Designing a minibinder for an OmpW/AlkL family protein

How does a small helical protein hold on to a surface made largely of hydrocarbon? The site on this OmpW/AlkL family protein from Pluralibacter gergoviae offers greasy strands and a helix, with polar groups scattered among them. A binder must cover the former without burying the latter unpaired. All structures and binding effects here are model predictions, not experimental findings.

Target sequence: MQINIKRVTSLLLISMTAVLINKPAVGAENFSDNNRWWVRAGPAFIAFDEGVRMSVTGHHVPGAGLKVKNNLALLSEFGYRLTPAWSLGLTVGVPPTTSLHSRGSIAQAGRVGKVTYAPAALTLQYQFNQLGDFHPYLGAGPAFMRVFNTHDDAVKSLHVKNAWGAVMQAGAEYQLTERFGVFLDVKKLILRTDASGYMNGARTHARVRLDPLVVQTGIALHF

Starting binder, 82 residues: SDDDEEKLKKAARQLKEILETMRKIIALTRELDRLLEEYERARGTDPERAKELARQIREVGKKLYKEEVKLAYLVMAYIQSD

A model of the two together, with the target as the first chain:
């Protein structure tokens, strides 16, 4: 899995074109010291860039792989405008459940289990306000993944640790009406974790790269 | 080459679908705003009108959510392409 930077750039450009073509008469004059709080909410797709280093009874398993199924989640980002351009934002969501599948040399084990988890990210964001009602933004900060529950399949007593890491964020808001804006948000996270349990009765451990890509769309409110 | 031409045609189709979905989202969001304003005016004075407006708000909201999910899918697919 890879991110195509040229396509991200073209997506930003086409978003600007869509905004300019649909020129409503909505003023941007109220992005001052009033309405400092904001929320972005909507559906998100989470796609993982997974990798694994696995051992069984302390012995490395060459060629072992892992697939973490992509999923749909509902996320919200709550934020506060520190200045007209700078904000803090906290992203949280309803915990999705995903399935883990063996790949590579262990592919015949099938489904490893399921994990219910919640991502969280705290970002410092810079918003570009010179383009009328179109407000692209960039952000970065720490990220956290909390594991709430697991369900065993091929790996018994499956345990997946919470993870800490970092996030890079790029997106845009467009103010459409006095009440609502729309947004498109892309986050790339760097998250690593450890998973353990028993496979065919043998103690199993895996160091897992998750590194999810999160694409979210939805509605923005400033109040 | 033919391979390069096919990749460009695929990318163009993806971007066209993204743009069309963005247009729908914009239109639906504006419609939702109009309905919410009408609902606020009818609430407390015209209960049958308010009830019908609430139904329309829910229908527009469902359509909007559906398009938002579609846009997220399209964007994810586009930025992860070869």
């Amino acid at each position: 899995m890879q991110i195509n930077i040229k396509r991200v750039t073209s997506l930003l450009l086409i978003s600007m074109t869509a905004v300019l073509i649909n020129k409503p008469a909505v003023g941007a004059e109220n992005f001052s010291d009033n309405n400092r709080w904001w929320v972005r909410a909507g559906p998100a797709f989470i796609a993982f860039d997974e990798g694994v280093r696995m051992s069984v009874t302390g012995h490395h398993v060459p060629g072992a792989g892992l697939k973490v199924k992509n999923n749909l989640a509902l996320l919200s980002e709550f934020g506060y405008r520190l200045t007209p351009a700078w904000s803090l934002g906290l992203t949280v969501g309803v915990p999705p459940t995903t399935s883990l599948h063996s790949r590579g040399s262990i592919a015949q084990a099938g489904r490893v289990g399921k994990v219910t988890y919640a991502p969280a990210a705290l970002t410092l964001q810079y918003q570009f306000n010179q383009l009328g009602d179109f407000h692209p933004y960039l952000g970065a900060g720490p990220a956290f993944m909390r594991v709430f529950n697991t369900h065993d399949d091929a790996v018994k007593s499956l345990h997946v640790k919470n993870a800490w890491g970092a996030v890079m964020q790029a997106g845009a808001e467009y103010q459409l009406t006095e009440r609502f804006g729309v947004f498109l948000d892309v986050k790339k996270l760097i998250l690593r974790t450890d998973a353990s349990g028993y496979m065919n009765g043998a103690r199993t451990h895996a160091r897992v790269r998750l590194d999810p890509l999160v694409v979210q769309t939805g509605i923005a409110l400033h109040f | 080459s033919d391979d390069d031409e096919e990749k460009l045609k695929k990318a163009a189709r993806q971007l066209k679908e993204i743009l069309e979905t963005m247009r729908k989202i914009i239109a639906l969001t504006r419609e939702l705003d109009r309905l919410l304003e009408e609902y606020e005016r009818a609430r407390g004075t015209d209960p049958e009108r308010a009830k019908e407006l609430a139904r329309q708000i829910r229908e527009v909201g469902k359509k909007l959510y559906k398009e938002e999910v579609k846009l997220a899918y399209l964007v994810m697919a586009y930025i992860q392409s070869d």

Each trial changes the binder and is compared with the parent sequence, the best design so far.

1. Problem: What happens with proline in place of Ala72 and phenylalanine in place of Tyr73, both in helix 2? Solution: Predicted affinity is much lower. Position 73 still touches the target's Phe45, but position 72 leaves it for Val215, Gln216 and Thr217. Proline lacks the backbone NH a helix needs and is the likelier culprit, though neither change is tested alone.

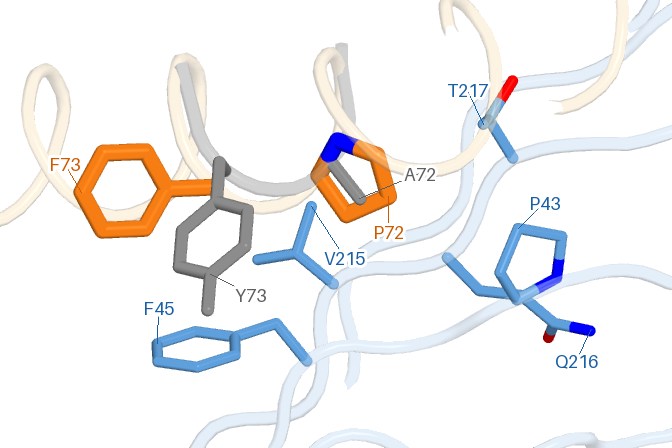
Proline in place of Ala72 and phenylalanine in place of Tyr73 near target Phe45 and Thr217, with old side chains gray, new ones orange and target residues blue. Here and below, any dashes link polar atoms that lie close in one sampled model; the text follows the consensus of the predictions, so the two can differ.

2. Problem: How does proline in place of Glu68, in helix 2, fare? Solution: It is expected to reduce affinity greatly, and no reliable binding arrangement emerges. The glutamate lies against the target's Pro43 and hydrogen-bonds to Thr217 and the backbone of Gly218. Proline cannot reproduce that network and probably distorts the helix.

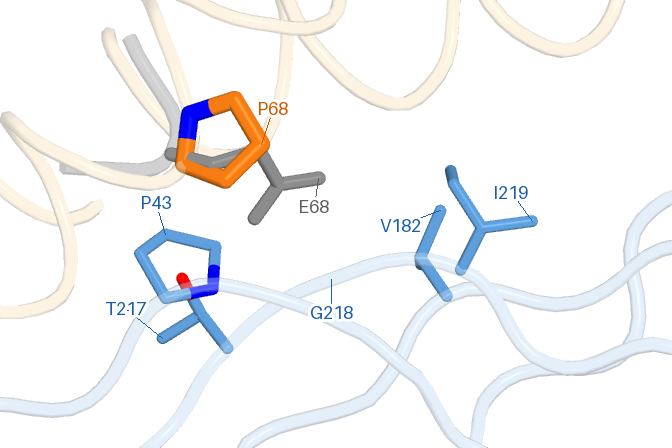
Proline in place of Glu68, with target Pro43, Thr217 and Gly218.

3. Problem: What follows from tyrosine in place of Leu36, in helix 1, with lysine in place of Ala72? Solution: Predicted affinity is far lower, and the binder's placement becomes uncertain. Leu36 rests on the target's Phe180, and Ala72 on its Phe45. Both replacements are larger and more polar, so either could spoil the fit.

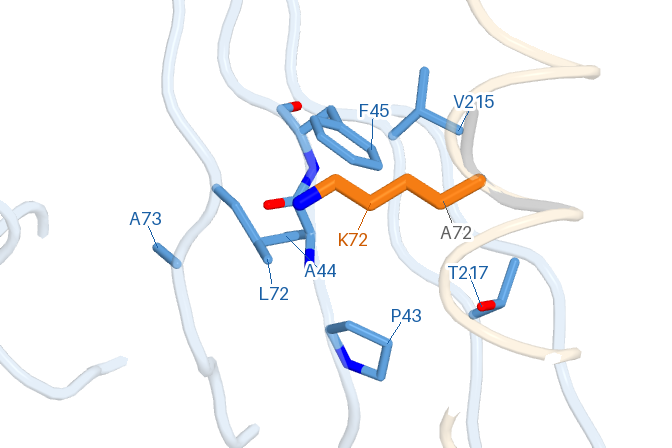
Lysine in place of Ala72, laid onto the earlier design's pose, near target Phe45, Val215 and Thr217.

4. Problem: What does aspartate in place of Leu36 do? Solution: A large reduction in affinity is expected, with no dependable model of the complex. The target's Arg179 is close, but a carboxylate is probably a poor substitute for hydrocarbon against the target's Phe180.

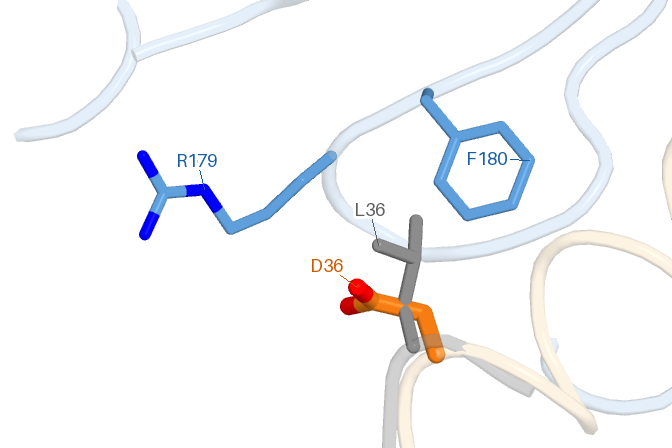
Aspartate in place of Leu36, beside target Arg179 and Phe180.

5. Problem: And tyrosine in place of Ala72? Solution: Predicted affinity is much lower, and the binder finds no convincing position. Alanine's methyl group meets the target's Phe45 directly. Together with the proline and lysine variants, this suggests little room for more.

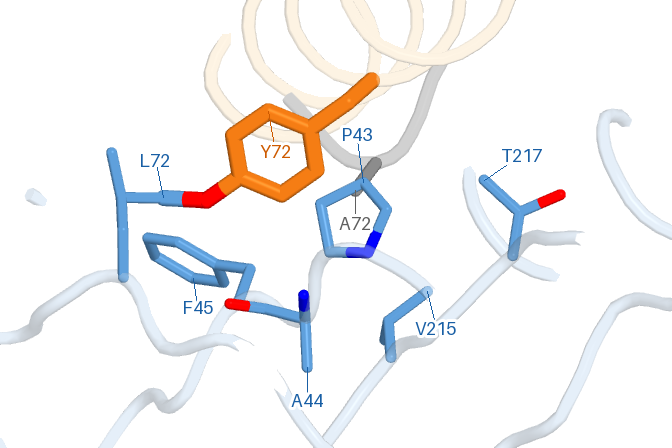
Tyrosine in place of Ala72, near target Pro43, Phe45 and Val215.

6. Problem: What comes of valine in place of Asp33, in helix 1, and tryptophan in place of Val75, in helix 2? Solution: The pair is expected to reduce affinity sharply. Position 33 keeps the target's Phe180 but loses Thr177 and the salt bridge to Arg179. Tryptophan adds the target's Asp185 and Val186 to valine's partners, while the binder's Glu68 loses a backbone hydrogen bond. Crowding, the missing charge or both may be responsible.

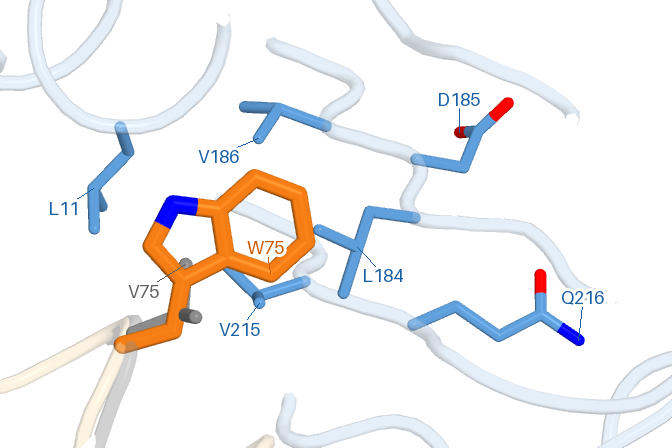
Tryptophan in place of Val75, among target Leu11, Leu184, Val186 and Val215.

7. Problem: What is the effect of lysine in place of Glu37, in helix 1? Solution: Predicted affinity is higher, and this becomes the parent sequence. Glutamate only grazes the target's Arg179, while lysine grazes Glu178 too. The binder's Val69 also gains the target's Leu72. Attraction to Glu178 may help, but such faint contacts leave the cause uncertain.

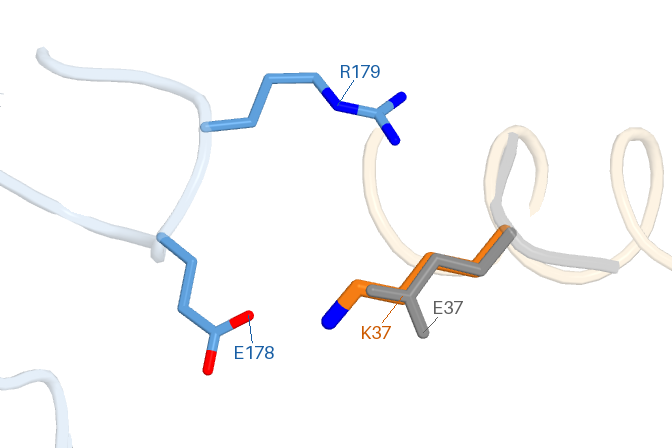
Lysine in place of Glu37, near target Glu178 and Arg179.

8. Problem: How does phenylalanine in place of Ile25, in helix 1, compare? Solution: It is expected to reduce affinity. Isoleucine only brushes the target's Val182, whereas the ring presses on Val182 and Gly218. Despite some gains elsewhere, the binder's Ile26, Asp33 and Leu36 lose contact with the target's Leu176, Thr177 and Phe180, respectively. The extra bulk may lever the helix off that loop.

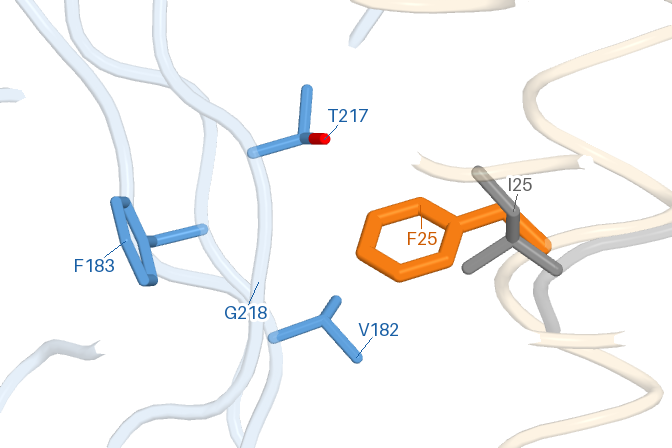
Phenylalanine in place of Ile25, near target Val182 and Gly218.

9. Problem: What about aspartate in place of Glu68 with asparagine in place of Val75? Solution: Predicted affinity is lower. The shorter acid keeps the target's Pro43 but loses the hydrogen bonds to Thr217 and Gly218. Position 75 trades the target's Leu184 and Val215 for Leu11. Both lost bonds and a polar amide among greasy neighbors could contribute.

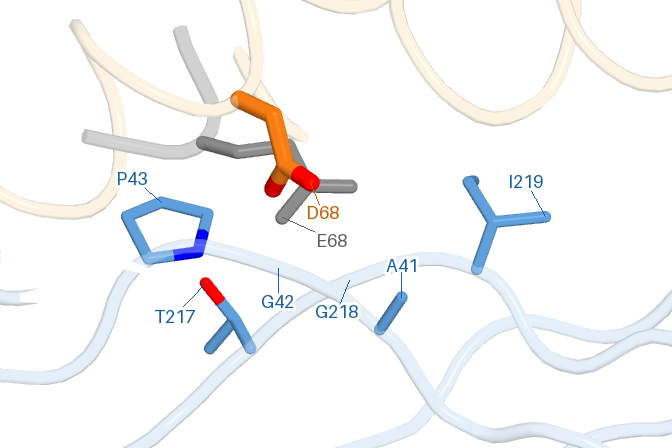
Aspartate in place of Glu68, near target Pro43, Thr217 and Gly218.

10. Problem: Does aspartate in place of Tyr73 alter binding? Solution: Predicted affinity is essentially unchanged, and the parent sequence stays. Both side chains touch the target's Phe45, so the aromatic ring appears dispensable.

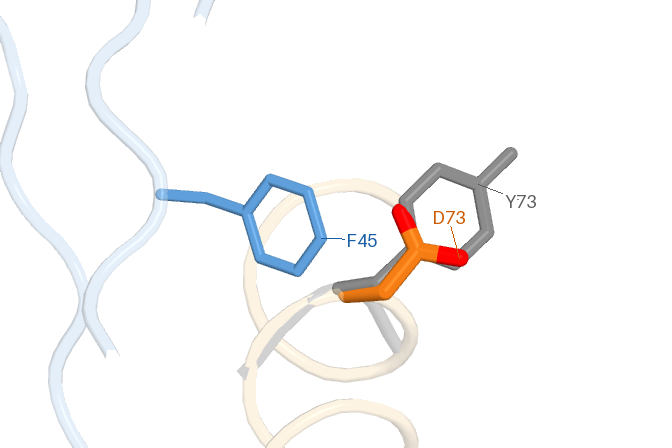
Aspartate in place of Tyr73, beside target Phe45.

11. Problem: What results from tyrosine in place of Leu36 and glutamine in place of Met76, in helix 2? Solution: Affinity is expected to be far lower. Tyrosine gives up the target's Phe180 and finds no lasting partner. Methionine spans the target's Phe45, Ala47, Leu213 and Val215, but polar glutamine keeps only Val215. Two hydrophobic contacts suffer together, so their shares cannot be separated.

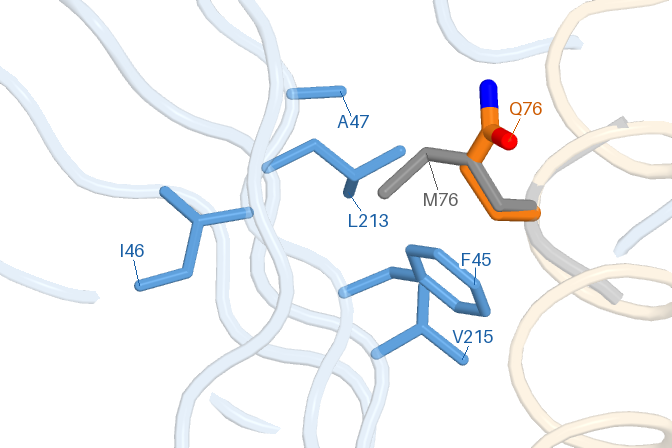
Glutamine in place of Met76, near target Phe45, Ala47, Leu213 and Val215.

12. Problem: How do valine in place of Leu36 and alanine in place of Val75 fare? Solution: Together they are expected to enhance affinity, and both join the parent sequence. Position 36 moves from the target's Phe180 to Arg179, and position 75 from Leu184 and Val215 to Leu11. The binder's Leu32 now reaches the target's Phe180, and its Asp33 hydrogen-bonds to the target's Thr177. Smaller nonpolar side chains may let the helices settle better, though neither earns the credit alone.

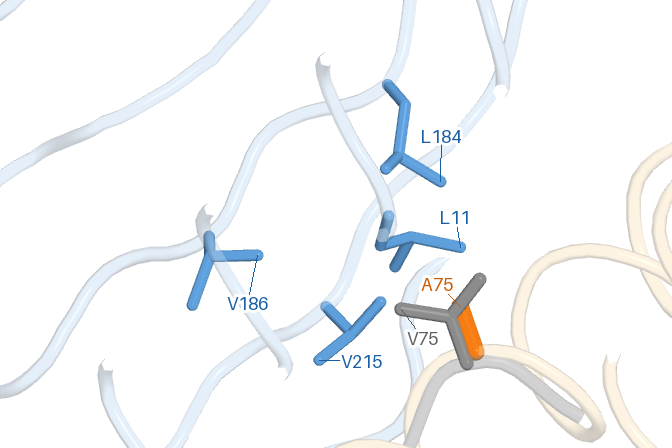
Alanine in place of Val75, near target Leu11, Leu184 and Val215.

13. Problem: What happens with glutamine in place of Ala11, in helix 1, and alanine in place of Gly61, in helix 2? Solution: Predicted affinity is higher, and both changes are kept. The contacts do not explain it. Position 11 still just skims the target's Arg7, position 61 has no regular partner, and the binder's Tyr78 loses a hydrogen bond to the target's Ser10. One possibility is that alanine, a better helix former than glycine, steadies the binder.

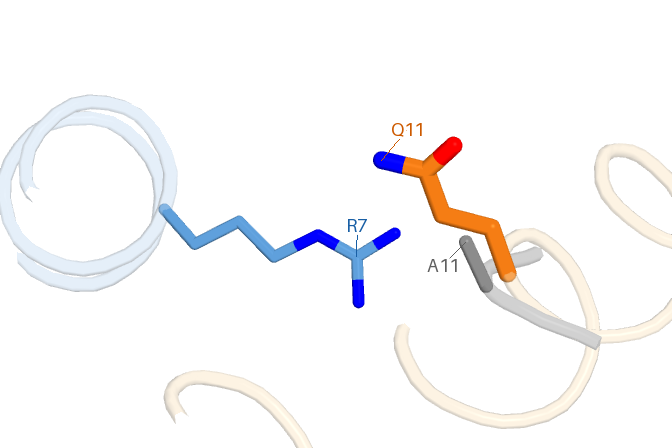
Glutamine in place of Ala11, near target Arg7.

14. Problem: What follows from aspartate in place of Glu68 and proline in place of Tyr78, late in helix 2? Solution: Predicted affinity is much lower, and the binder shifts. Aspartate retains only part of the hydrogen bonding to the target's Thr217 and Gly218. Position 78 loses its packing and backbone hydrogen bond with the target's Arg7, while the binder's Ile79 and Gln80 release the target's Val186 and Leu213. Proline may disturb the helix end, but its effect is not isolated.

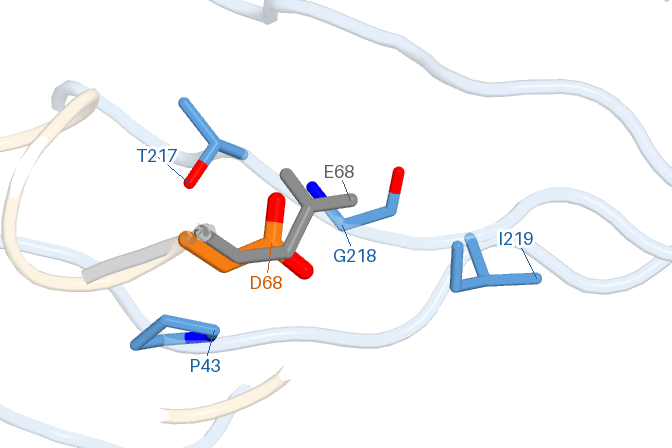
Aspartate in place of Glu68, with the old binder laid onto the new pose, near target Pro43, Thr217 and Gly218.

15. Problem: What does glutamate in place of Asp82, in the binder's tail, do? Solution: Predicted affinity stays about level, and the change is not kept. Both residues hydrogen-bond to the target's Arg7 through their backbone, which probably makes side-chain length unimportant.

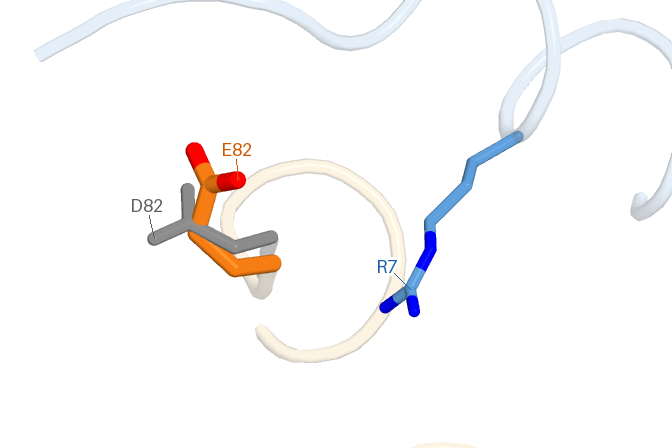
Glutamate in place of Asp82, beside target Arg7.

16. Problem: And histidine in place of Glu68? Solution: Little difference in affinity is expected, so glutamate remains. Histidine preserves the packing on the target's Pro43 and all the hydrogen bonds to Thr217 and Gly218. Reach and hydrogen bonding therefore seem to matter more than negative charge.

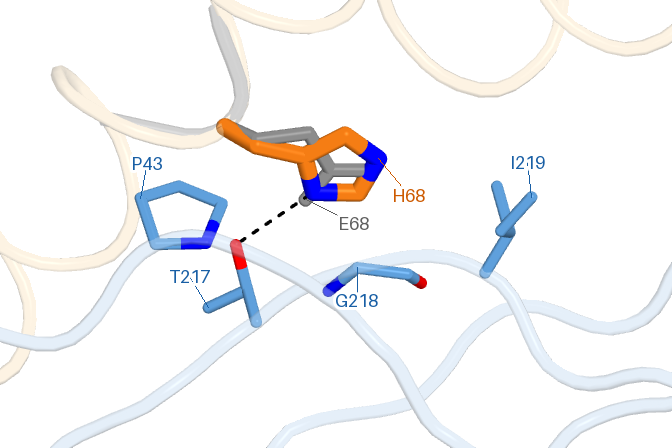
Histidine in place of Glu68, near target Pro43, Thr217 and Gly218.

The best design comes from trial 13 and carries Gln11, Val36, Lys37, Ala61 and Ala75. Its predicted affinity is far higher than the starting binder's, and its interface is modelled with confidence.

Final sequence: SDDDEEKLKKQARQLKEILETMRKIIALTRELDRLVKEYERARGTDPERAKELARQIREVAKKLYKEEVKLAYLAMAYIQSD

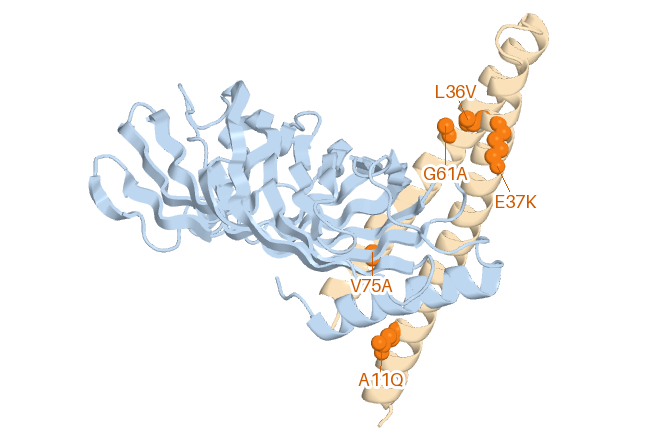
The final complex, with the target pale blue, the binder pale orange and side chains that differ from the start as orange spheres.

So what does this target want? On the binder's helix 2, the predictions favor glutamate or histidine at 68 to bond with the target's Thr217 and Gly218, tiny Ala72 against its Phe45, and nonpolar Met76 across its strands. The best design also holds the target's Arg7 through the binder's Tyr78 and tail. On helix 1, the predictions favor compact hydrocarbon at 36 near the target's Phe180, with the binder's Asp33 and Glu40 pairing with the target's Thr177 and Arg179. Lysine at 37 is preferred, as are the pairs Val36 with Ala75 and Gln11 with Ala61, while positions 73 and 82 look tolerant. The predictions argue against proline in helix 2, charge at 36, and large rings at 25 and 72, and probably at 36 and 75 as well.